Designing a Minibinder for a Rubrerythrin Domain Protein

The target is a rubrerythrin diiron-binding domain-containing protein from an unclassified Candidatus Aminicenantes bacterium, and the sequence used may be one domain of it. Its site is a mostly helical surface where aromatic and aliphatic side chains lie among charged ones.

Target sequence: MIINLNEIESFSPKEIISLAFHSEVKAEQVYLFLKEKIKNKLLRRKLDFLGYEEARHAELLKRFFNQKYPQESMPSPKISFWPEGKVSLTKSSSIKDLFIQALENEKIFENFYLSVSRLMKSPPLRHVFKYLSRVERTHYFIIKTELDLLEKFPDYYQVEDFHFGDELVHIGP

Starting binder sequence: MDLSEDEEILMERFRDAYDRFLDALFGAGFDDDDDDDPADYEILDAMEDLEEEPLALRARITRRR

The predicted pose of the binder on its target:
Amino acid sequence: MIINLNEIESFSPKEIISLAFHSEVKAEQVYLFLKEKIKNKLLRRKLDFLGYEEARHAELLKRFFNQKYPQESMPSPKISFWPEGKVSLTKSSSIKDLFIQALENEKIFENFYLSVSRLMKSPPLRHVFKYLSRVERTHYFIIKTELDLLEKFPDYYQVEDFHFGDELVHIGP
Amino acid sequence: MDLSEDEEILMERFRDAYDRFLDALFGAGFDDDDDDDPADYEILDAMEDLEEEPLALRARITRRR
Repeated sequence: MIINLNEIESFSPKEIISLAFHSEVKAEQVYLFLKEKIKNKLLRRKLDFLGYEEARHAELLKRFFNQKYPQESMPSPKISFWPEGKVSLTKSSSIKDLFIQALENEKIFENFYLSVSRLMKSPPLRHVFKYLSRVERTHYFIIKTELDLLEKFPDYYQVEDFHFGDELVHIGP
Repeated sequence: MDLSEDEEILMERFRDAYDRFLDALFGAGFDDDDDDDPADYEILDAMEDLEEEPLALRARITRRR
């Protein structure tokens, strides 16, 4: 189940930051896990890049917490942007299901960072969070493209050099 | 990451820009309520680099097909 951001309006600021931080850490873990199961070189590069950016977003969120709440530990999250019980990083995990869940989470992150930007008083901070929201929107479309490809060619990710001669022409616009 | 030599150079610049951005954002004890903080200008400069330096790399890595 996708988290509705309206359902978190009763959360404290600490809980909101913790929710986002742990969700970004999970996002990196999901992308690196997917990379390990995928042989396609172009997709592996995309997953590395996505994982790197999510790790930097997690770092940013942790540092915001530490600055705002010095000498406090980040609380354990009660929920996640990732659907609970559906994102298991095991050998039996469905690659397609993980991409679907990642797609939904990227939309949640986009909306989250845009909302945070509107709460910032400082113009530089508003710009920072608008930028993060745009980065997550870019992630969304990268994942969407891969899901569309998976639906047409369910096992393409196991082809090291995805190469059907001209068959990518049949997939694209 | 399986990058070409040119792409590795671009990735290094992206990492450096990100490091500078995070250091600027948090290194001076930034306060959201401070209107004319010199750190604001450092943040904006680092942000500009973060947006500009990786444009070619981001386009190549995120390119459809």

Every structure and outcome here is computed, and none has been confirmed by experiment.

The binder has 65 residues and two helices. Its first helix lies along target residues R45, F49, Y52, R56 and L60, while its second runs past target P124, H127 and Y131 toward F49 and I142. Each variant carries one or more binder replacements and is compared with the best design so far, initially the starting sequence.

With R65A, the complex is predicted to form about as readily as before. The binder's terminal arginine only grazes target L42 and F162, and alanine similarly grazes L42 and H163. So marginal a position probably has little to lose, and the starting design is retained.

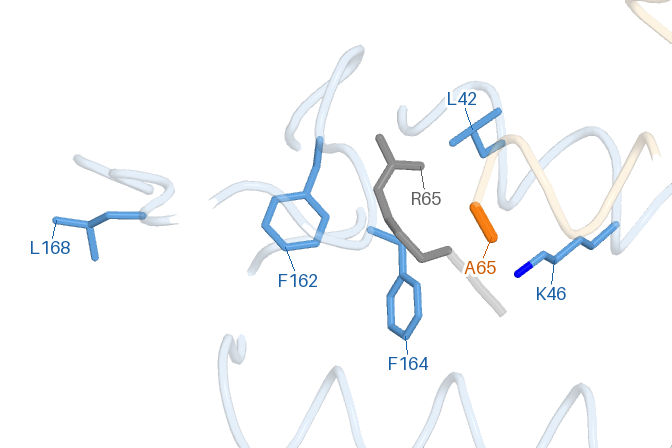
R65A near target L42, K46 and F162, with the old side chain in gray, the new one in orange and target residues in blue. Throughout, dashed lines are the polar contacts of just the one model drawn; only those that persist from model to model count as bonds in the text.

For D33L with M47E, predicted binding goes down. The variant cannot be placed reliably on the target, so only the old contacts offer clues. Binder D33 forms a salt bridge with target K121, which leucine cannot do. Binder M47 rests against target H127, V128 and Y131, a largely nonpolar patch where a carboxylate would be costly to bury. Either replacement could be responsible, and neither is kept.

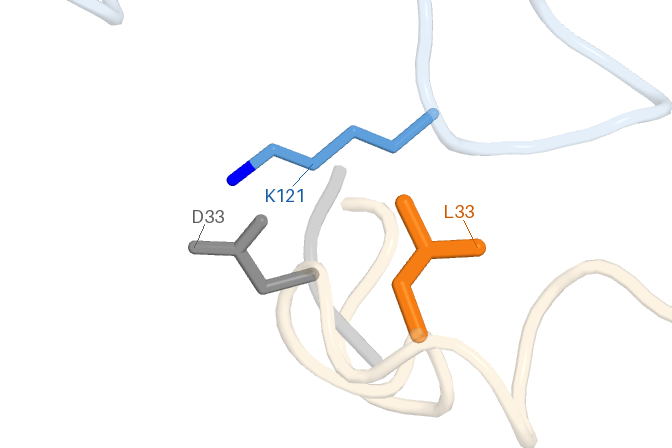
D33L beside target K121.

Once M1N, R15E, E51M and R58V are introduced, binding is expected to decrease, and the binder's position becomes uncertain. Originally, binder M1 touches target D48, and binder R15 touches target Y52. Binder E51 contacts target Y131, hydrogen-bonds to H127 and pairs with R134, while binder R58 contacts target F49, pairs with E53 and hydrogen-bonds to Y131. Two salt bridges are removed at once, but the loss cannot be assigned to any one replacement. All are discarded.

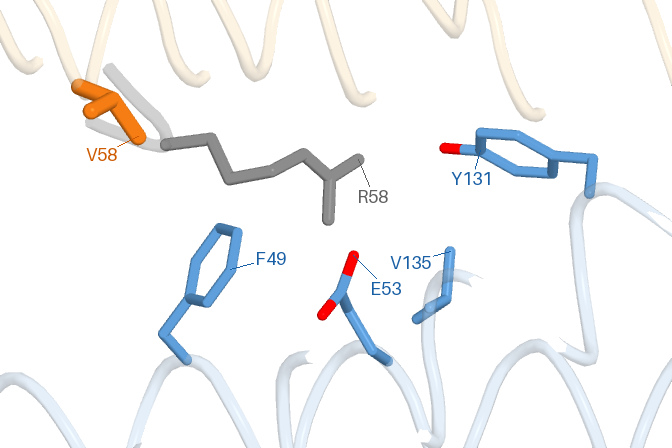
R58V among target F49, E53, Y131 and V135.

A binder with M1N, D2E, E51M and R64Q is a weaker predicted candidate than the best design so far and is set aside. It too has no dependable placement. In the starting design, binder D2 lies against target R45 and binder R64 against target T145. M1N and E51M are shared with the previous variant, which casts suspicion on both without separating them.

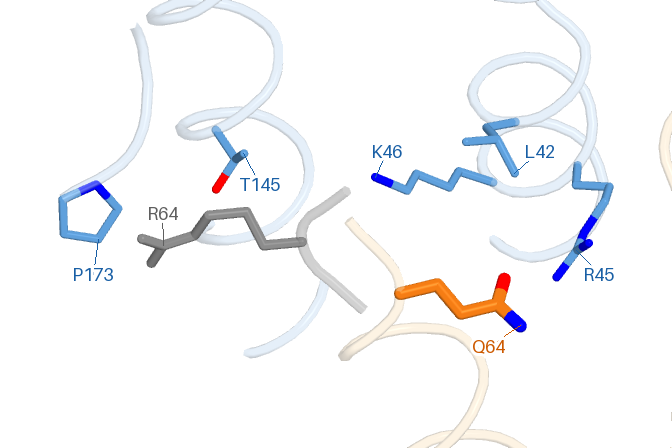
R64Q near target R45, K46 and T145.

For S4P with R58I, the prediction is better binding. Binder S4 has no consistent partner, whereas proline rests against target R45. Binder E7 also fits more closely against that arginine, although binder M1 no longer lies against target D48. Isoleucine at binder position 58 keeps the contact with target F49 while giving up the bonds to E53 and Y131, so those polar links are evidently dispensable here. Proline may steady the start of the first helix, and isoleucine may suit the aromatic neighbor, but their shares are unknown. This variant becomes the best design so far.

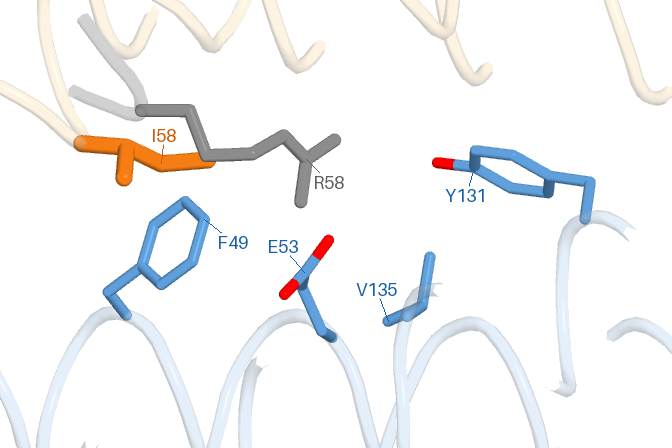
R58I among target F49, E53, Y131 and V135.

If L25V and R63Y are made in this binder, predicted binding falls sharply, and no reliable arrangement emerges. Beforehand, binder L25 contacts target L60 and binder R63 contacts target L42. Valine is shorter than leucine and less favorable in a helix, while tyrosine puts a rigid ring in place of a flexible, charged chain. Either could disturb the fit, and both are dropped.

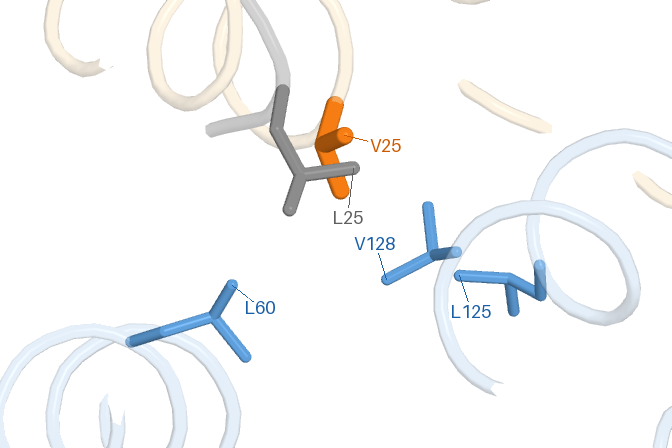
L25V near target L60, L125 and V128.

With D16E, the complex is predicted to form less readily. Neither side chain makes a lasting contact with the target, and the charge is unchanged. The contacts do not explain this result, and the binder keeps D16.

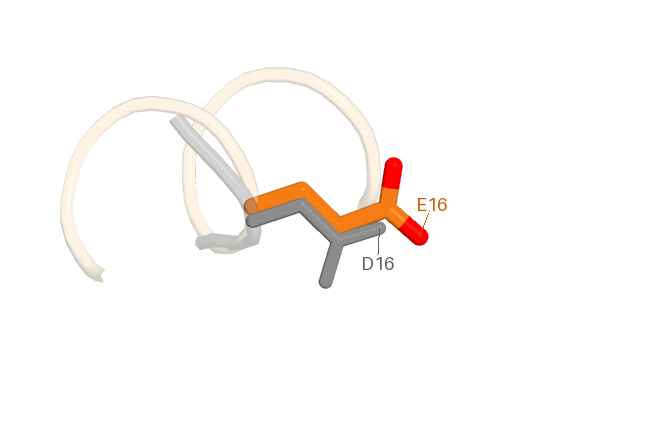
D16E, with no target residue close enough to be drawn.

For F14A with T62Q, predicted binding drops a long way, leaving the binder without a trustworthy placement. Binder F14 spreads its ring across target F49, Y52 and E53, whereas binder T62 only skims target K46 and I142. Removing the ring is the likelier cause, since alanine cannot cover that surface, although the pair does not prove it. Neither is retained.

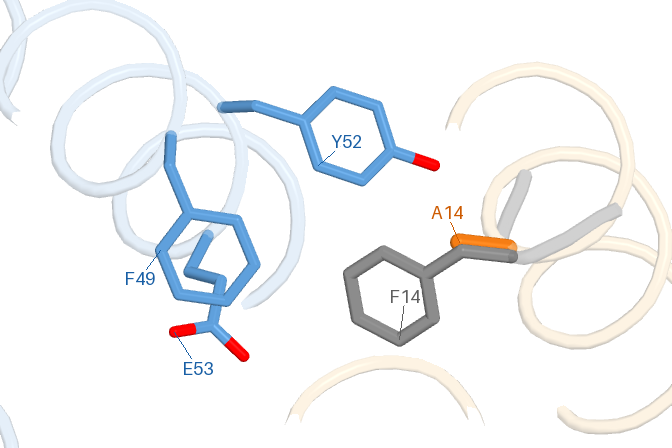
F14A facing target F49, Y52 and E53.

Once F14H, L22F, L57F and R60I are introduced, binding is expected to decrease greatly. Histidine at binder position 14 still meets target F49 and Y52 and now hydrogen-bonds to E53. Binder F22 adds target R56 and R63 to leucine's partners, E59 and L60. Binder F57 keeps the contact with target F49, and binder I60 loses arginine's faint contacts with target L42 and R45. Binder M11 and Y18 also gain contacts, so a busier interface is not necessarily a better one. The larger rings may crowd the fit, or histidine may be too polar, but the contacts do not settle the matter. The variant is discarded.

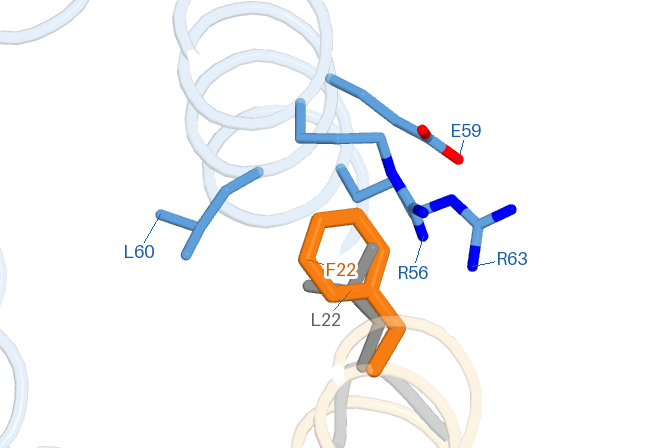
L22F among target R56, E59, L60 and R63.

A binder with P4T, M11R, E51M and T62M is a much weaker predicted candidate and is not kept. Its position on the target is unresolved. The replacements alter binder P4 at target R45, put a charge where binder M11 meets target Y52, and change the lightly engaged binder T62. They also remove the salt bridge from binder E51 to target R134, making this another unfavorable combination that contains E51M.

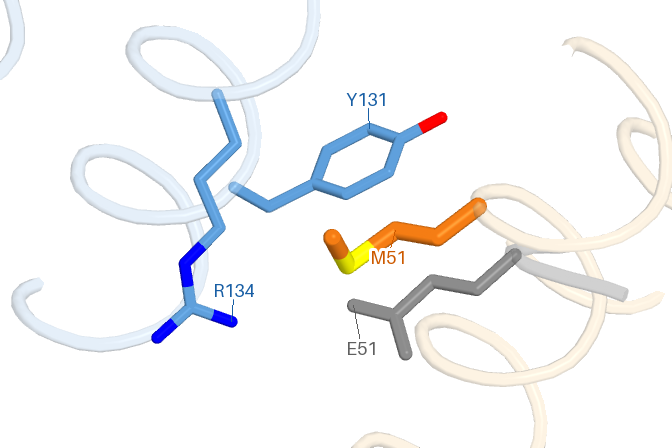
E51M beside target Y131 and R134.

For E7A, the prediction is worse binding. Binder E7 both lies against target R45 and forms a salt bridge with it, while alanine makes no lasting contact. Elsewhere, binder E51 gains a contact with target H127, and binder I61 loses one with target K46. Because the replacement is made alone, it gives direct support for a long acidic side chain opposite target R45. E7 stays.

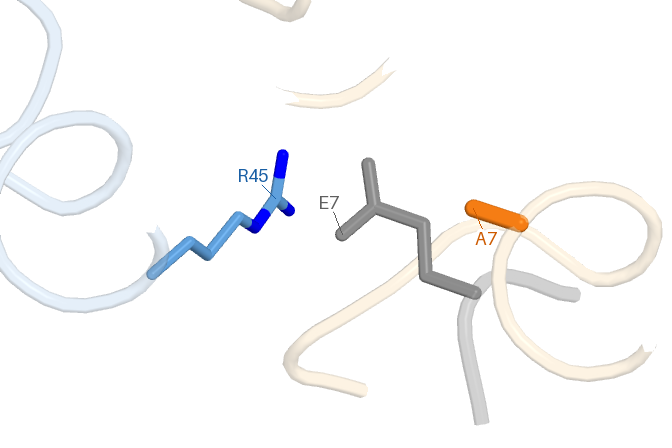
E7A opposite target R45.

If D2E and E51S are made, predicted binding goes down steeply, and the complex cannot be modelled with confidence. Binder D2 only brushes target R45, and its replacement keeps the charge. Serine at binder position 51, however, is too short to cover target Y131 as glutamate does and cannot form a salt bridge with R134. Both methionine and serine thus accompany losses, suggesting that the glutamate matters, though neither is tested alone. This pair is dropped.

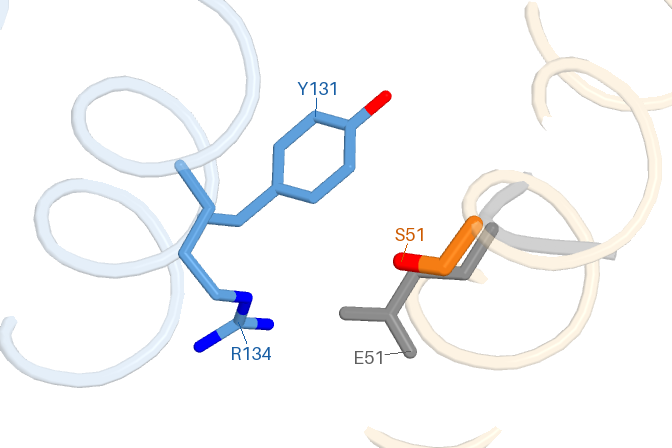
E51S beside target Y131 and R134.

With P54H, the complex is predicted to form more readily. Binder P54 touches target F49 from within the second helix, where proline cannot donate the usual backbone hydrogen bond. Histidine restores that capacity, and it hydrogen-bonds to target E53. Binder M11 now reaches target F49 and binder I58 reaches target T138, although binder R60 comes near the like-charged target R45. The gain belongs to this one replacement and may reflect the new bond, a more regular helix, or both. It is carried into the best design so far.

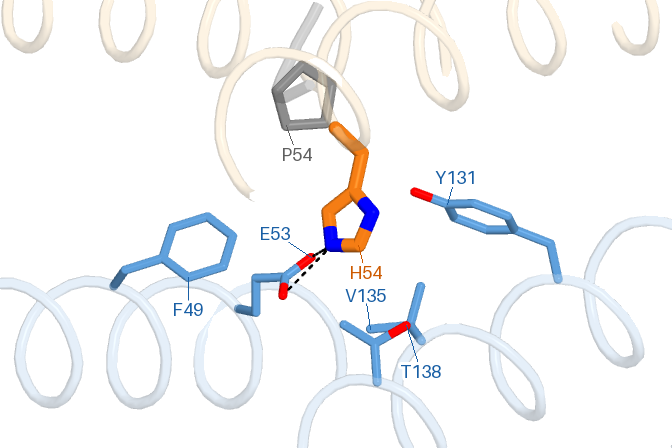
P54H among target F49, E53, Y131, V135 and T138.

For F30L with L44S, predicted binding stays about level. Leucine at binder position 30 keeps the contacts with target F64 and Q67 but loses L125 and a backbone hydrogen bond to Q67. Serine at binder position 44 only skims target P124 and H127, which leucine contacts more fully. Binder F14 and L22 also lose contacts, while binder D32 gains one with target K121. The two positions seem to tolerate smaller residues, but the variant is not adopted.

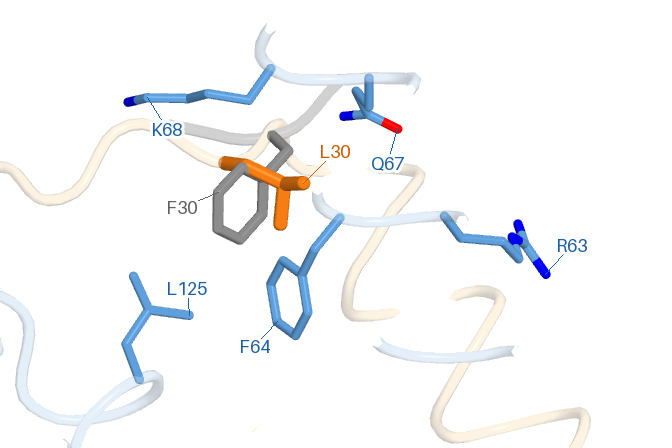
F30L near target F64, Q67 and L125.

Once R15I and L44I are introduced, binding is expected to remain much the same. Binder I15 touches target Y52 as arginine does, and binder I44 preserves leucine's contacts with target P124 and H127. The contact at position 15 apparently needs no positive charge. The best design so far is unchanged.

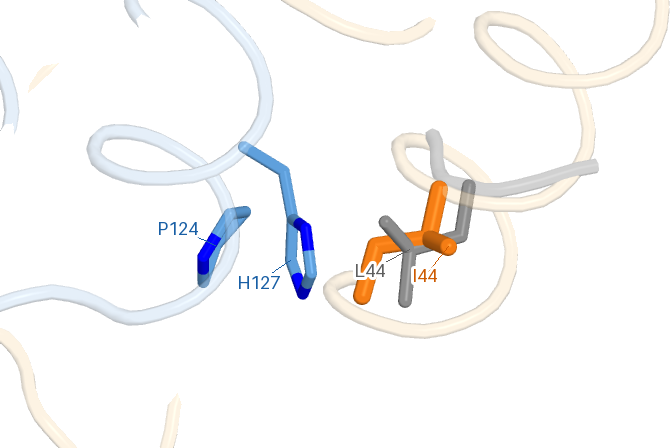
L44I beside target P124 and H127.

A binder with F26I and D32L is a weaker predicted candidate. Binder F26 spans target L60, R63 and F64, whereas isoleucine reaches only R63. Binder L32 keeps aspartate's contact with target L125 and adds P124 and a backbone hydrogen bond to S122. Nearby, however, binder L25, F30 and I43 lose target L60, L125 and P124, respectively, with F30 shifting toward target R63. Losing the broad ring may loosen this hydrophobic cluster, or the new leucine may displace its neighbors. Neither replacement is kept.

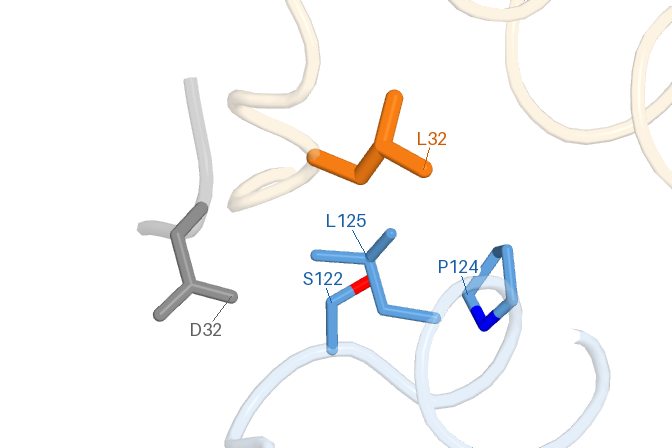
D32L near target S122, P124 and L125.

For D19Q, A39D, T62R and R64Q together, the prediction is better binding. Binder Q19 gives up aspartate's salt bridge with target R56, while binder Y18 gains a hydrogen bond to that residue's backbone. Binder position 39 has no regular target partner before or after. Binder R62 retains threonine's contact with target I142, and binder Q64 meets target F164 where arginine meets V169. Binder M11 loses target Y52, and binder F14 loses target F49 and E53. These contacts do not clearly explain the gain, and all four replacements are carried forward as a group. R64Q also appears in an earlier, unfavorable variant, a reminder that a combination says little about each member.

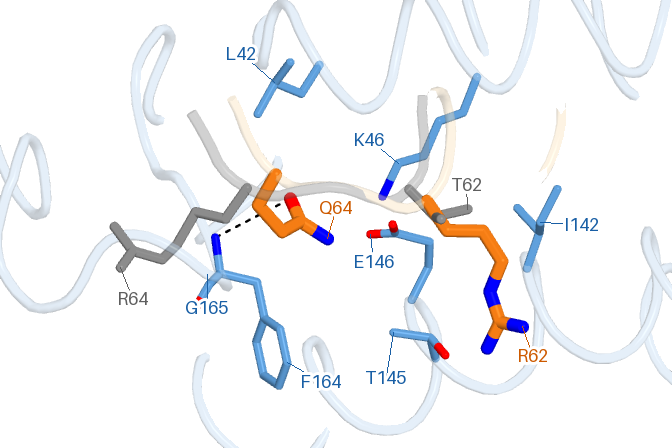
T62R and R64Q near target K46, I142, T145 and F164.

This last variant is the best overall, with a confidently modelled interface and far better predicted binding than the start. It carries S4P, D19Q, A39D, P54H, R58I, T62R and R64Q.

Final binder sequence: MDLPEDEEILMERFRDAYQRFLDALFGAGFDDDDDDDPDDYEILDAMEDLEEEHLALIARIRRQR

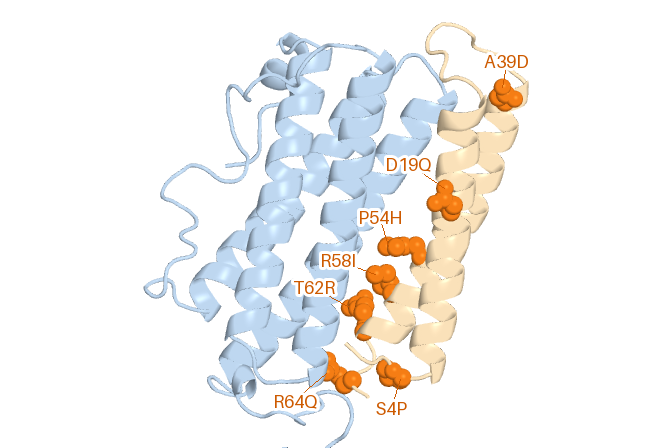
The whole final complex, with the target in pale blue, the binder in pale orange and side chains that differ from the start as orange spheres.

For this target, the predictions most directly favor glutamate at binder position 7, opposite target R45, and histidine in place of proline at position 54, where it bonds to target E53 and, in the final model, contacts Y131, V135 and T138. Combined replacements also support keeping binder E51 against target Y131 and R134, and an aromatic F14 against target Y52. The remaining interface is largely nonpolar: binder M11, L57, I58 and I61 surround target F49, binder F21, L25 and F26 cover the patch around target L60 and F64, and binder M47 lies over target H127, V128 and Y131. Binder positions 15, 30, 44 and 65 appear more forgiving. The predictions discourage removing the acids at binder positions 7 and 51 and, more tentatively, shrinking F14, L25 or F26, putting charge at 11 or 47, or adding bulky rings at 22 and 57.